The surface this minibinder covered has two parts: the exposed edge of a β-sheet, and a neighbouring helix that mixes arginines with hydrophobic side chains. Both belong to a DUF2284 domain-containing protein from Bacteroidales. The 63-residue binder paired one of its strands with the sheet edge and laid its helix alongside the target's. All structures and effects on binding described here came from calculation, not experiment.

Target sequence: MKFTYQVQDFTVTVSTEEYIRRFSNSECFIKYCKECRNYGKVWVCPPFSHDTMAELRQYARVLLVATKITPDGKKIPFSEVNRFFRPERLRIEKRLRDMEMTYGGKAFAYAGSCLYCPEGTCSRLDNQPCRHPELVRPSLESYGLDLGKTASELFGFPLLWSNDGYLPEYLTLICGLFHNGKMDC

Starting binder: GLIIEPMETGRNKDGLQVNRGWYTYTMKLDKSPEEIEKDLQKAHKKTDKVLDKSISIPINLIQ

Backbone model:
């Protein structure tokens, strides 16, 4: 049995100051995240022990990557979602970590479940350091950045949600790299 | 298989450059997870040049 799907990578660079100004709503997102079952239970979710916005403001720019995954088929069960998400999450997140190593900066992952530990087993539950600190990165959403607005305003397409237990027409990953590059602009 | 399309560039309504690259991938679900990962790593290496152009950080494009 086969699944065919199309993958489209879109990139845009925005100044950090502009991105935070237009797309940050950390107080609203923090209140919403406190009601989420992962709050305080996984290292990639709030609360964070540091000033997240001061951290971002060390970097002049953010490279945003939206990956749009369009399965070739209709009424694909939502239980199949990770067959499409996992390979593309691994690809994009690894590439951004490689760029972090090469150019400096801080990579940001997709907001889904952690890829590197079994679900429900994050070492945060035992107050132990992350088991994979070299691989794990927070999401833009966990820092209070609005991904729905990012998709529609910067990339020109809305985020879609599952419908009646089926995958939407397309899936979207949004990741990023905050950086300064090698020279001033 | 993997079919890679040419990268395209454009501008969004804010005038910011948006780069787009794409590929089509056919996954065989009767393979083991390890075989699928190996196939994807090969496919992803073929996309690296497209992705590098899409997500590279050239100073002249940031200015």
């Amino acid at each position: 049995m086969k699944f065919t799907y199309q993958v489209q990578d879109f990139t845009v660079t925005v100044s950090t100051e502009e991105y935070i100004r237009r797309f940050s709503n950390s107080e609203c997102f923090i209140k919403y995240c406190k009601e989420c079952r992962n709050y305080g239970k996984v290292w990639v979710c709030p609360p964070f022990s540091h000033d997240t916005m001061a951290e971002l403001r060390q970097y002049a720019r953010v490279l945003l990557v939206a990956t749009k995954i369009t399965p070739d088929g209709k009424k694909i069960p939502f239980s199949e979602v990770n067959r499409f998400f996992r390979p593309e999450r691994l690809r994009i997140e690894k590439r951004l970590r490689d760029m972090e190593m090469t150019y400096g900066g801080k990579a940001f992952a997709y907001a889904g479940s952690c890829l590197y530990c079994p679900e429900g087993t994050c070492s945060r539950l035992d107050n132990q350091p992350c088991r994979h600190p070299e691989l794990v990165r927070p999401s833009l959403e966990s820092y209070g950045l609005d991904l729905g607005k990012t998709a529609s305003e910067l990339f020109g397409f809305p985020l879609l949600w599952s419908n009646d237990g089926y995958l939407p027409e397309y899936l979207t990953l949004i990741c990023g790299l905050f950086h300064n590059g090698k020279m001033d602009c | 298989g993997l079919i890679i399309e040419p990268m395209e560039t454009g501008r969004n309504k804010d005038g910011l450059q948006v780069n787009r690259g794409w590929y089509t991938y056919t996954m065989k679900l009767d393979k083991s997870p390890e075989e699928i990962e190996k196939d994807l790593q090969k496919a992803h290496k073929k996309t690296d040049k497209v992705l590098d152009k899409s997500i590279s950080i050239p100073i002249n494009l940031i200015q």

The first variant combined D30I and H44K. The binder's Asp30, in a loop, only grazed the target's Met1, while its helical His44 rested on target Pro87 and Arg91. Predicted binding was weaker, and the start remained the working design. The variant could not be placed reliably on the target. A lysine might be repelled by Arg91, but either change could have been responsible.

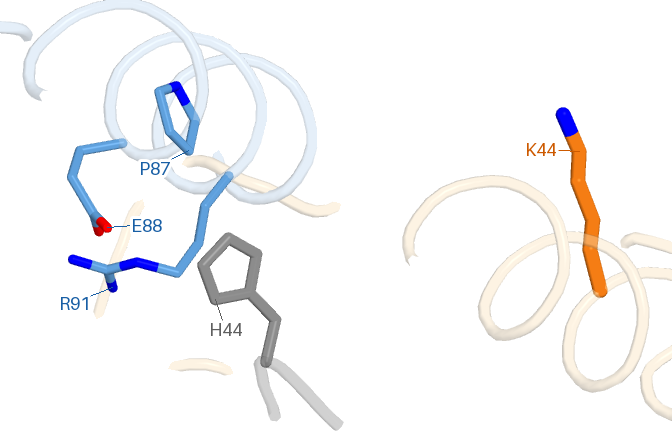
H44K overlaid on the earlier pose near target Pro87, Glu88 and Arg91, with the old side chain gray, the new one orange and target residues blue. In every panel, a dashed line is a polar contact in that particular model; some don't hold up in repeat predictions, and the text doesn't count them.

L40Y and H44D altered successive turns of the binder's helix, where Leu40 and His44 both met target Pro87. The pair ranked worse and was dropped. With no trustworthy pose, the reason is a guess: a bulky tyrosine and a short, charged aspartate may cover the proline's nonpolar ring poorly.

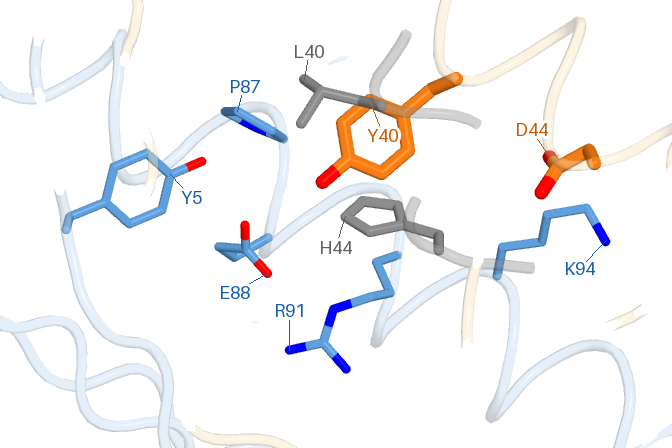
L40Y and H44D overlaid on the earlier pose, near target Tyr5, Pro87, Glu88 and Arg91.

Next came M27I, H44Y, S56E and I57K. On the binder's strand, Met27 paired with the backbone of target Phe3 and leaned on Tyr5. In its helix, His44 lay over target Pro87, Ser56 had no lasting partner, and Ile57 touched target Tyr103 and His179. Predicted affinity was lower, so none was kept. The binding mode was uncertain, though putting a charge in place of Ile57's hydrophobic contact is one plausible cost.

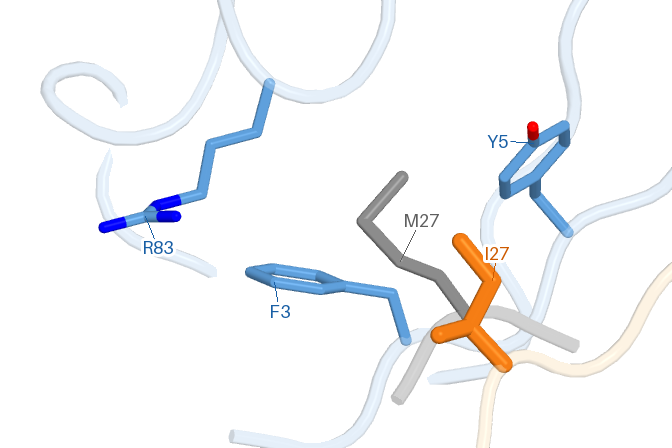
M27I beside target Phe3, Tyr5 and Arg83.

K28D was tried alone, near the end of the binder's pairing strand, where Lys28 lay against the target's Lys2. Predicted binding improved, and this became the working design. Asp28 formed a salt bridge with that lysine, and binder Asp30 gained a hydrogen bond to the backbone of target Met1. Replacing neighbouring like charges with opposite ones probably explains the gain.

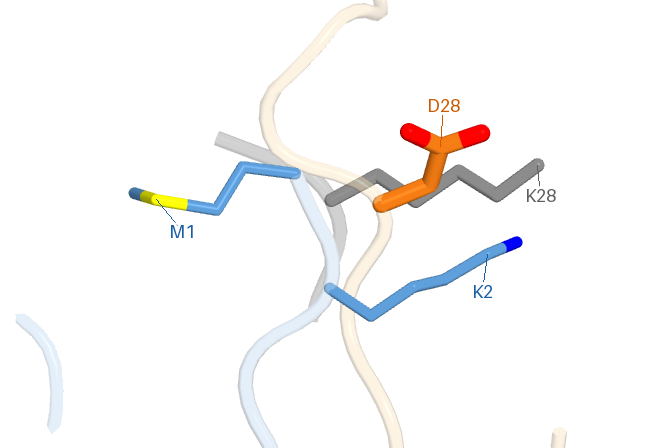
K28D with target Met1 and Lys2.

M27I then returned with L51H. Binder Met27 had rested on target Tyr5, and the helical Leu51 on target Asp9, Ile92 and Arg95. This variant ranked better, and both changes were carried forward. Ile27 kept the backbone pairing and nestled among target Phe3, Tyr5 and Phe84, whereas His51 found no stable contact. Isoleucine's branched, hydrophobic side chain suits both a strand and an aromatic patch, making it the likelier contributor, although it was not tested alone.

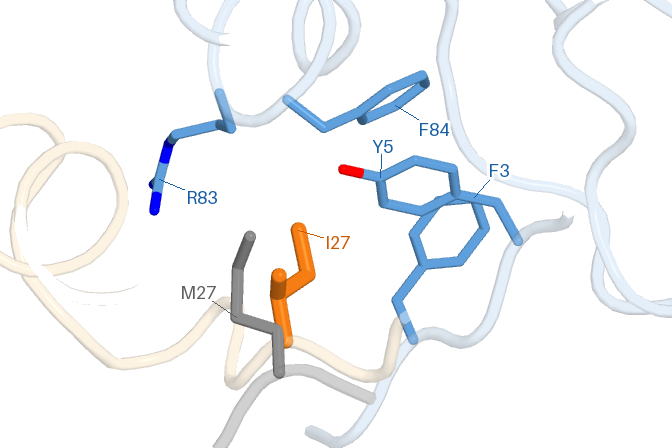
M27I among target Phe3, Tyr5, Arg83 and Phe84.

P58Q replaced a proline late in the binder's helix that only brushed target Thr13. Predicted binding was far weaker, and the change was set aside. Gln58 had no consistent partner, binder Ile55 lost its hold on target Asp9 and Val65, and binder Ile57 left target Tyr103. In this sequence, the proline may have helped position its neighbours.

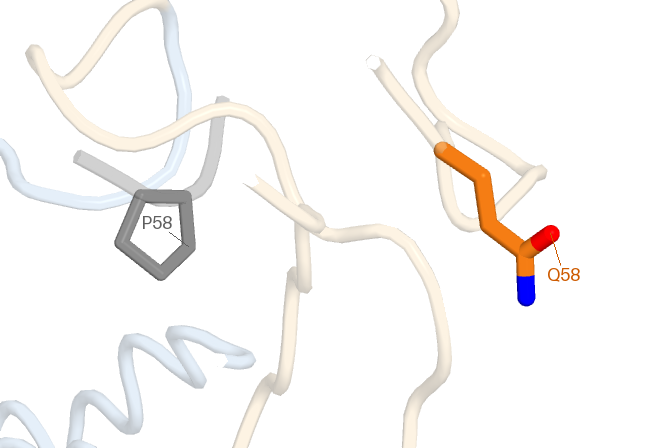
P58Q, with the old binder superimposed on the new pose and no target residue near enough to draw.

Another variant joined D14H, H44Y, I57F and Q63F. In the binder's loops, Asp14 had a salt bridge to target Arg22, and Gln63 a backbone hydrogen bond to target Gly181. In its helix, His44 hydrogen-bonded to target Glu88, and Ile57 sat against target Met99, Tyr103 and His179. The set ranked far worse and was discarded. No dependable pose emerged, so removal of the salt bridge and crowding by the larger Phe57 are only possibilities.

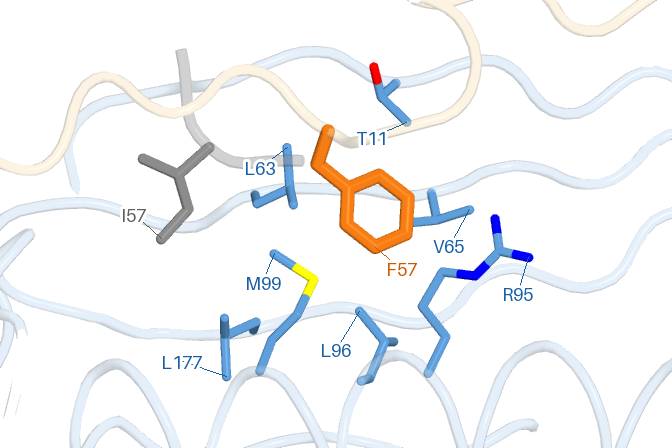
I57F overlaid on the earlier pose, near target Leu63, Val65, Arg95 and Met99.

W22T, S56E, P58Q and N60Q came together. The binder's strand residue Trp22 lay across target Gln6 and Gln8. Along its helix, Ser56 skimmed target Leu63 and Met99, Pro58 skimmed target Thr13, and Asn60 had no regular contact. Predicted affinity was far higher, and all four entered the working design.

This time Gln58 hydrogen-bonded to the backbones of target Thr11 and Thr13 and to the Thr13 side chain, while fitting against Thr11, Val12 and Leu63. Binder Thr22 kept the tryptophan's partners, and Glu56 and Gln60 made little or no contact. Glutamine's amide can both donate and accept hydrogen bonds, which suits an open sheet edge. Since P58Q alone had fared so badly, its companions presumably allowed it to reach this site.

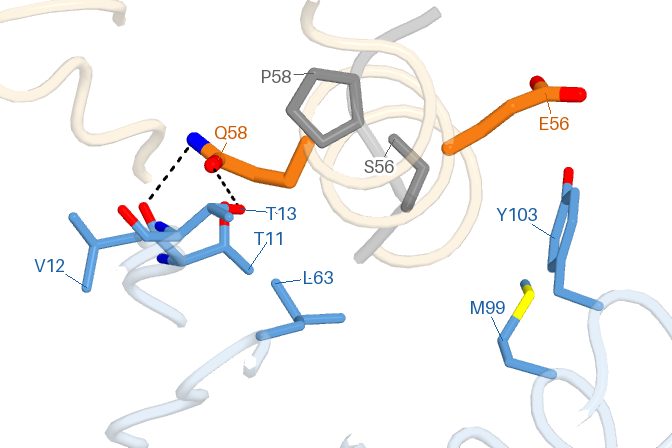
P58Q and S56E with target Thr11, Val12, Thr13, Leu63 and Tyr103.

The following variant carried D14N, Q17N, Y23Q and D52N. Binder Asp14 and Asp52 had salt bridges to target Arg22 and Arg95, respectively. On the binder's strand, Gln17 lightly touched target Thr11 and Val12, while Tyr23 covered target Val7 and hydrogen-bonded to Asp9. Predicted binding was greatly reduced, and the working design stood. Both salt bridges gave way to hydrogen bonds, Gln23 lost the contact with Asp9, and Asn17 stayed peripheral. Lost charge pairing and a smaller contact surface may have added up.

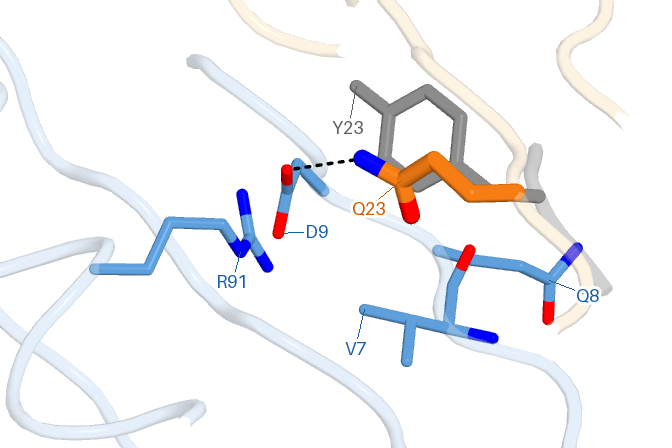
Y23Q near target Val7, Gln8, Asp9 and Arg91.

I27F and D30L changed the end of the binder's strand, where Ile27 touched target Phe3 and Tyr5, and the loop beyond, where Asp30 bonded to the backbone of target Met1. Together they were expected to hurt, and neither was kept. Phe27 reached no new partners, and Leu30 only grazed Met1. Leucine's side chain cannot form the lost hydrogen bond, which may be part of the cost.

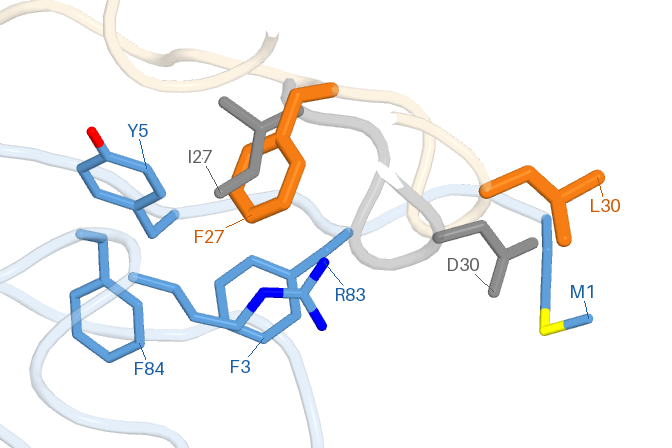
I27F and D30L with target Met1, Phe3, Tyr5 and Phe84.

D28V was paired with E56W. Binder Asp28 by now hydrogen-bonded to the backbone of target Met1, and Glu56 just reached target Tyr103. The variant ranked far worse and was dropped. Val28 lost the hydrogen bond, while Trp56 lodged among target Thr11, Val65, Ile92 and Arg95, and the binder shifted. Making room for the large ring may have disturbed contacts elsewhere, including those between binder Tyr23 and target Asp9.

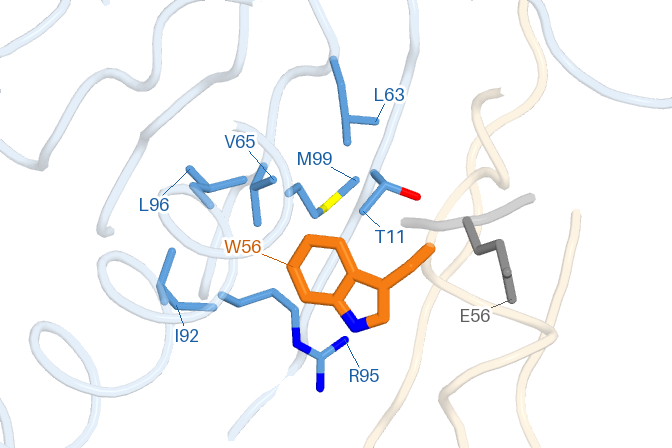
E56W among target Thr11, Val65, Ile92 and Arg95.

N12I, Y23F, K31N and E37M were spread across the binder. Its Asn12 hydrogen-bonded to the backbone of target Leu154, its Tyr23 to target Asp9, and its Lys31 backbone to target Arg83, while its Glu37 touched target Pro87. Predicted binding was much weaker, so these were left behind. Asn31 kept the backbone bond and Met37 added target Leu90, but Ile12 and Phe23 lost their side-chain hydrogen bonds. Binder Asn19 also came unpaired from target Thr11, suggesting that removing polar anchors loosened the strand.

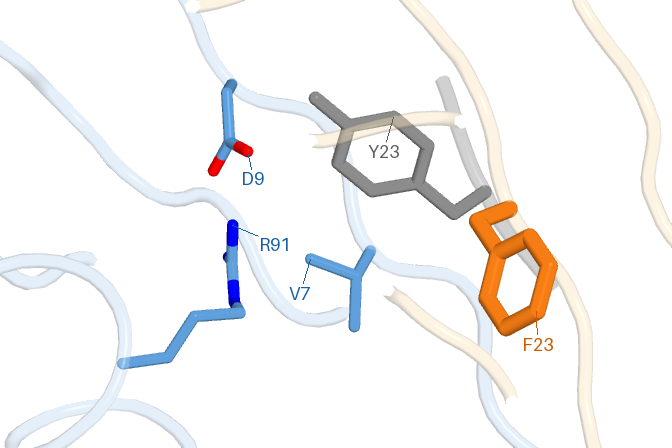
Y23F beside target Val7, Asp9 and Arg91.

Y25H and H51R followed. Binder Tyr25 lay on target Tyr5 and Val7, and binder His51 on target Asp9 and Arg95. Predicted binding was essentially unchanged, and the working design stayed. His25 lost the Val7 contact, while Arg51 formed a salt bridge with Asp9 but came close to the target's positive Arg91. Gains and losses may have cancelled.

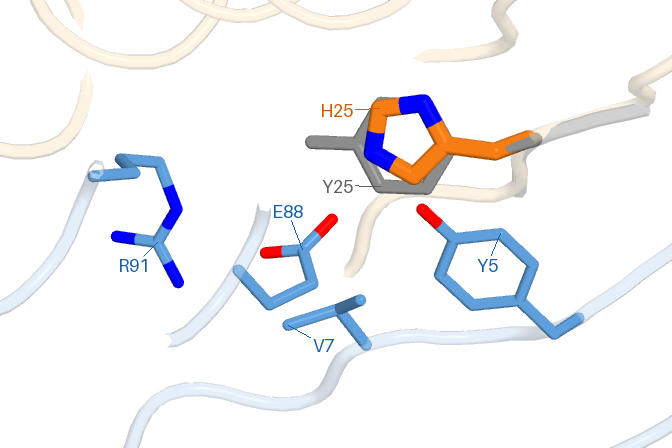
Y25H with target Tyr5, Val7, Glu88 and Arg91.

G21V came with H51L, which restored the starting leucine. Binder Gly21 paired with the backbone of target Asp9, and His51 touched that aspartate and target Arg95. Predicted binding was stronger, and both changes were adopted. The new residues kept the same partners, so their contacts do not explain the gain. Valine favors strands far more than glycine does, and leucine favors helices, so the pair may have steadied the binder's fold.

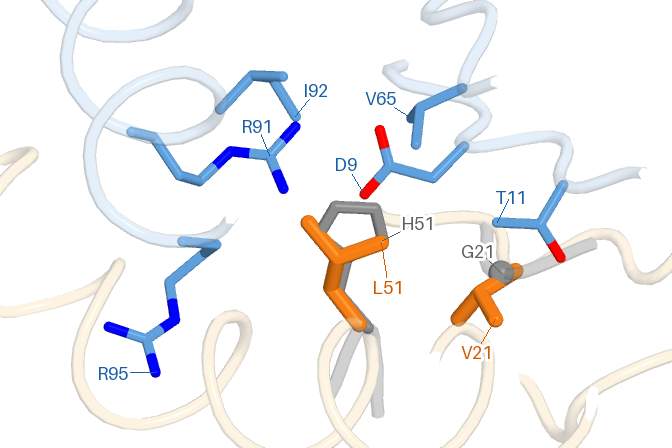
H51L and G21V near target Asp9, Thr11, Ile92 and Arg95.

Y23T and Q63F replaced the binder's tyrosine over target Val7 and Asp9 and its terminal glutamine, which by then had no fixed partner. The variant ranked about the same and was not adopted. Thr23 kept only the backbone pairing, while Phe63 settled against target Thr13 and Arg61. That contact, or threonine's preference for strands, may have offset the missing tyrosine.

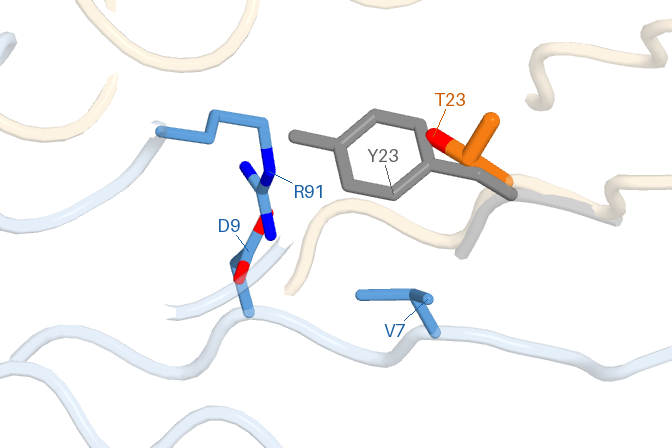
Y23T near target Val7, Asp9 and Arg91.

H44Y was also tried with I62K. Binder His44 touched target Pro87, Glu88 and Arg91, with a hydrogen bond to the glutamate, and Ile62 in the binder's tail leaned on target Arg61. Predicted affinity hardly moved, leaving the working design in place. Lys62 lost its contact, but Tyr44 kept the bond to Glu88 and added one to the Pro87 backbone. Tyrosine thus seemed a workable substitute, suggesting that the earlier variants containing it suffered from their other changes.

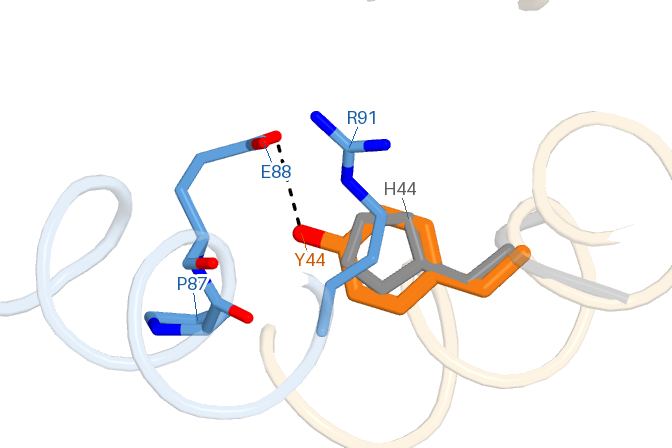
H44Y against target Pro87, Glu88 and Arg91.

The best design overall was the one that added G21V and H51L. It differed from the start by G21V, W22T, M27I, K28D, S56E, P58Q and N60Q, ranked far better, and had a confidently predicted interface.

Final binder: GLIIEPMETGRNKDGLQVNRVTYTYTIDLDKSPEEIEKDLQKAHKKTDKVLDKSIEIQIQLIQ

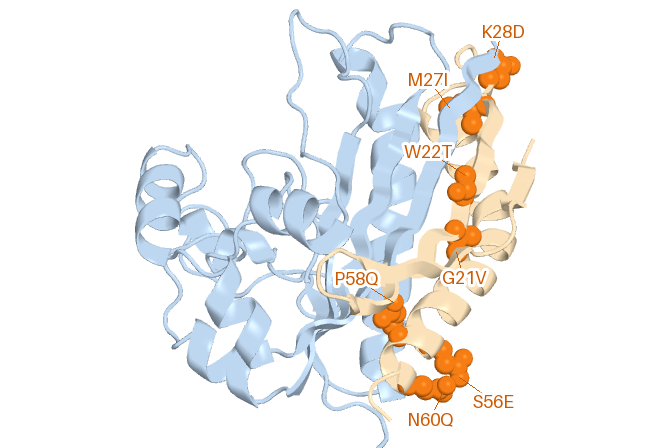
The final complex, with the target pale blue, the binder pale orange and side chains that differ from the start as orange spheres.

Against this target, the predictions favor a binder whose residues 19 to 29 pair with the sheet edge from target Thr11 to Met1. The preferred strand had β-branched residues at 21, 22 and 27, with isoleucine facing target Phe3 and Tyr5. Aspartate at binder position 28, near target Met1 and Lys2, was the one gain isolated by a single change. Hydrogen-bonding side chains at binder positions 12, 23 and 30 look worth keeping, although the tyrosine at 23 was replaceable in one setting.

On the binder's helix, the predictions favor leucine at 40 and a hydrogen-bonding ring at 44, beside target Pro87 and Glu88, while position 51 is more forgiving. Glutamine at 58 can grip target Thr11 and Thr13, but was favored only alongside the changes at 22, 56 and 60. Acidic binder residues at 14 and 52 complement target Arg22 and Arg95. The combinations to avoid are those that strip several polar anchors at once or put a bulky ring at 56 or 57, which came with much weaker predicted binding even where new contacts formed.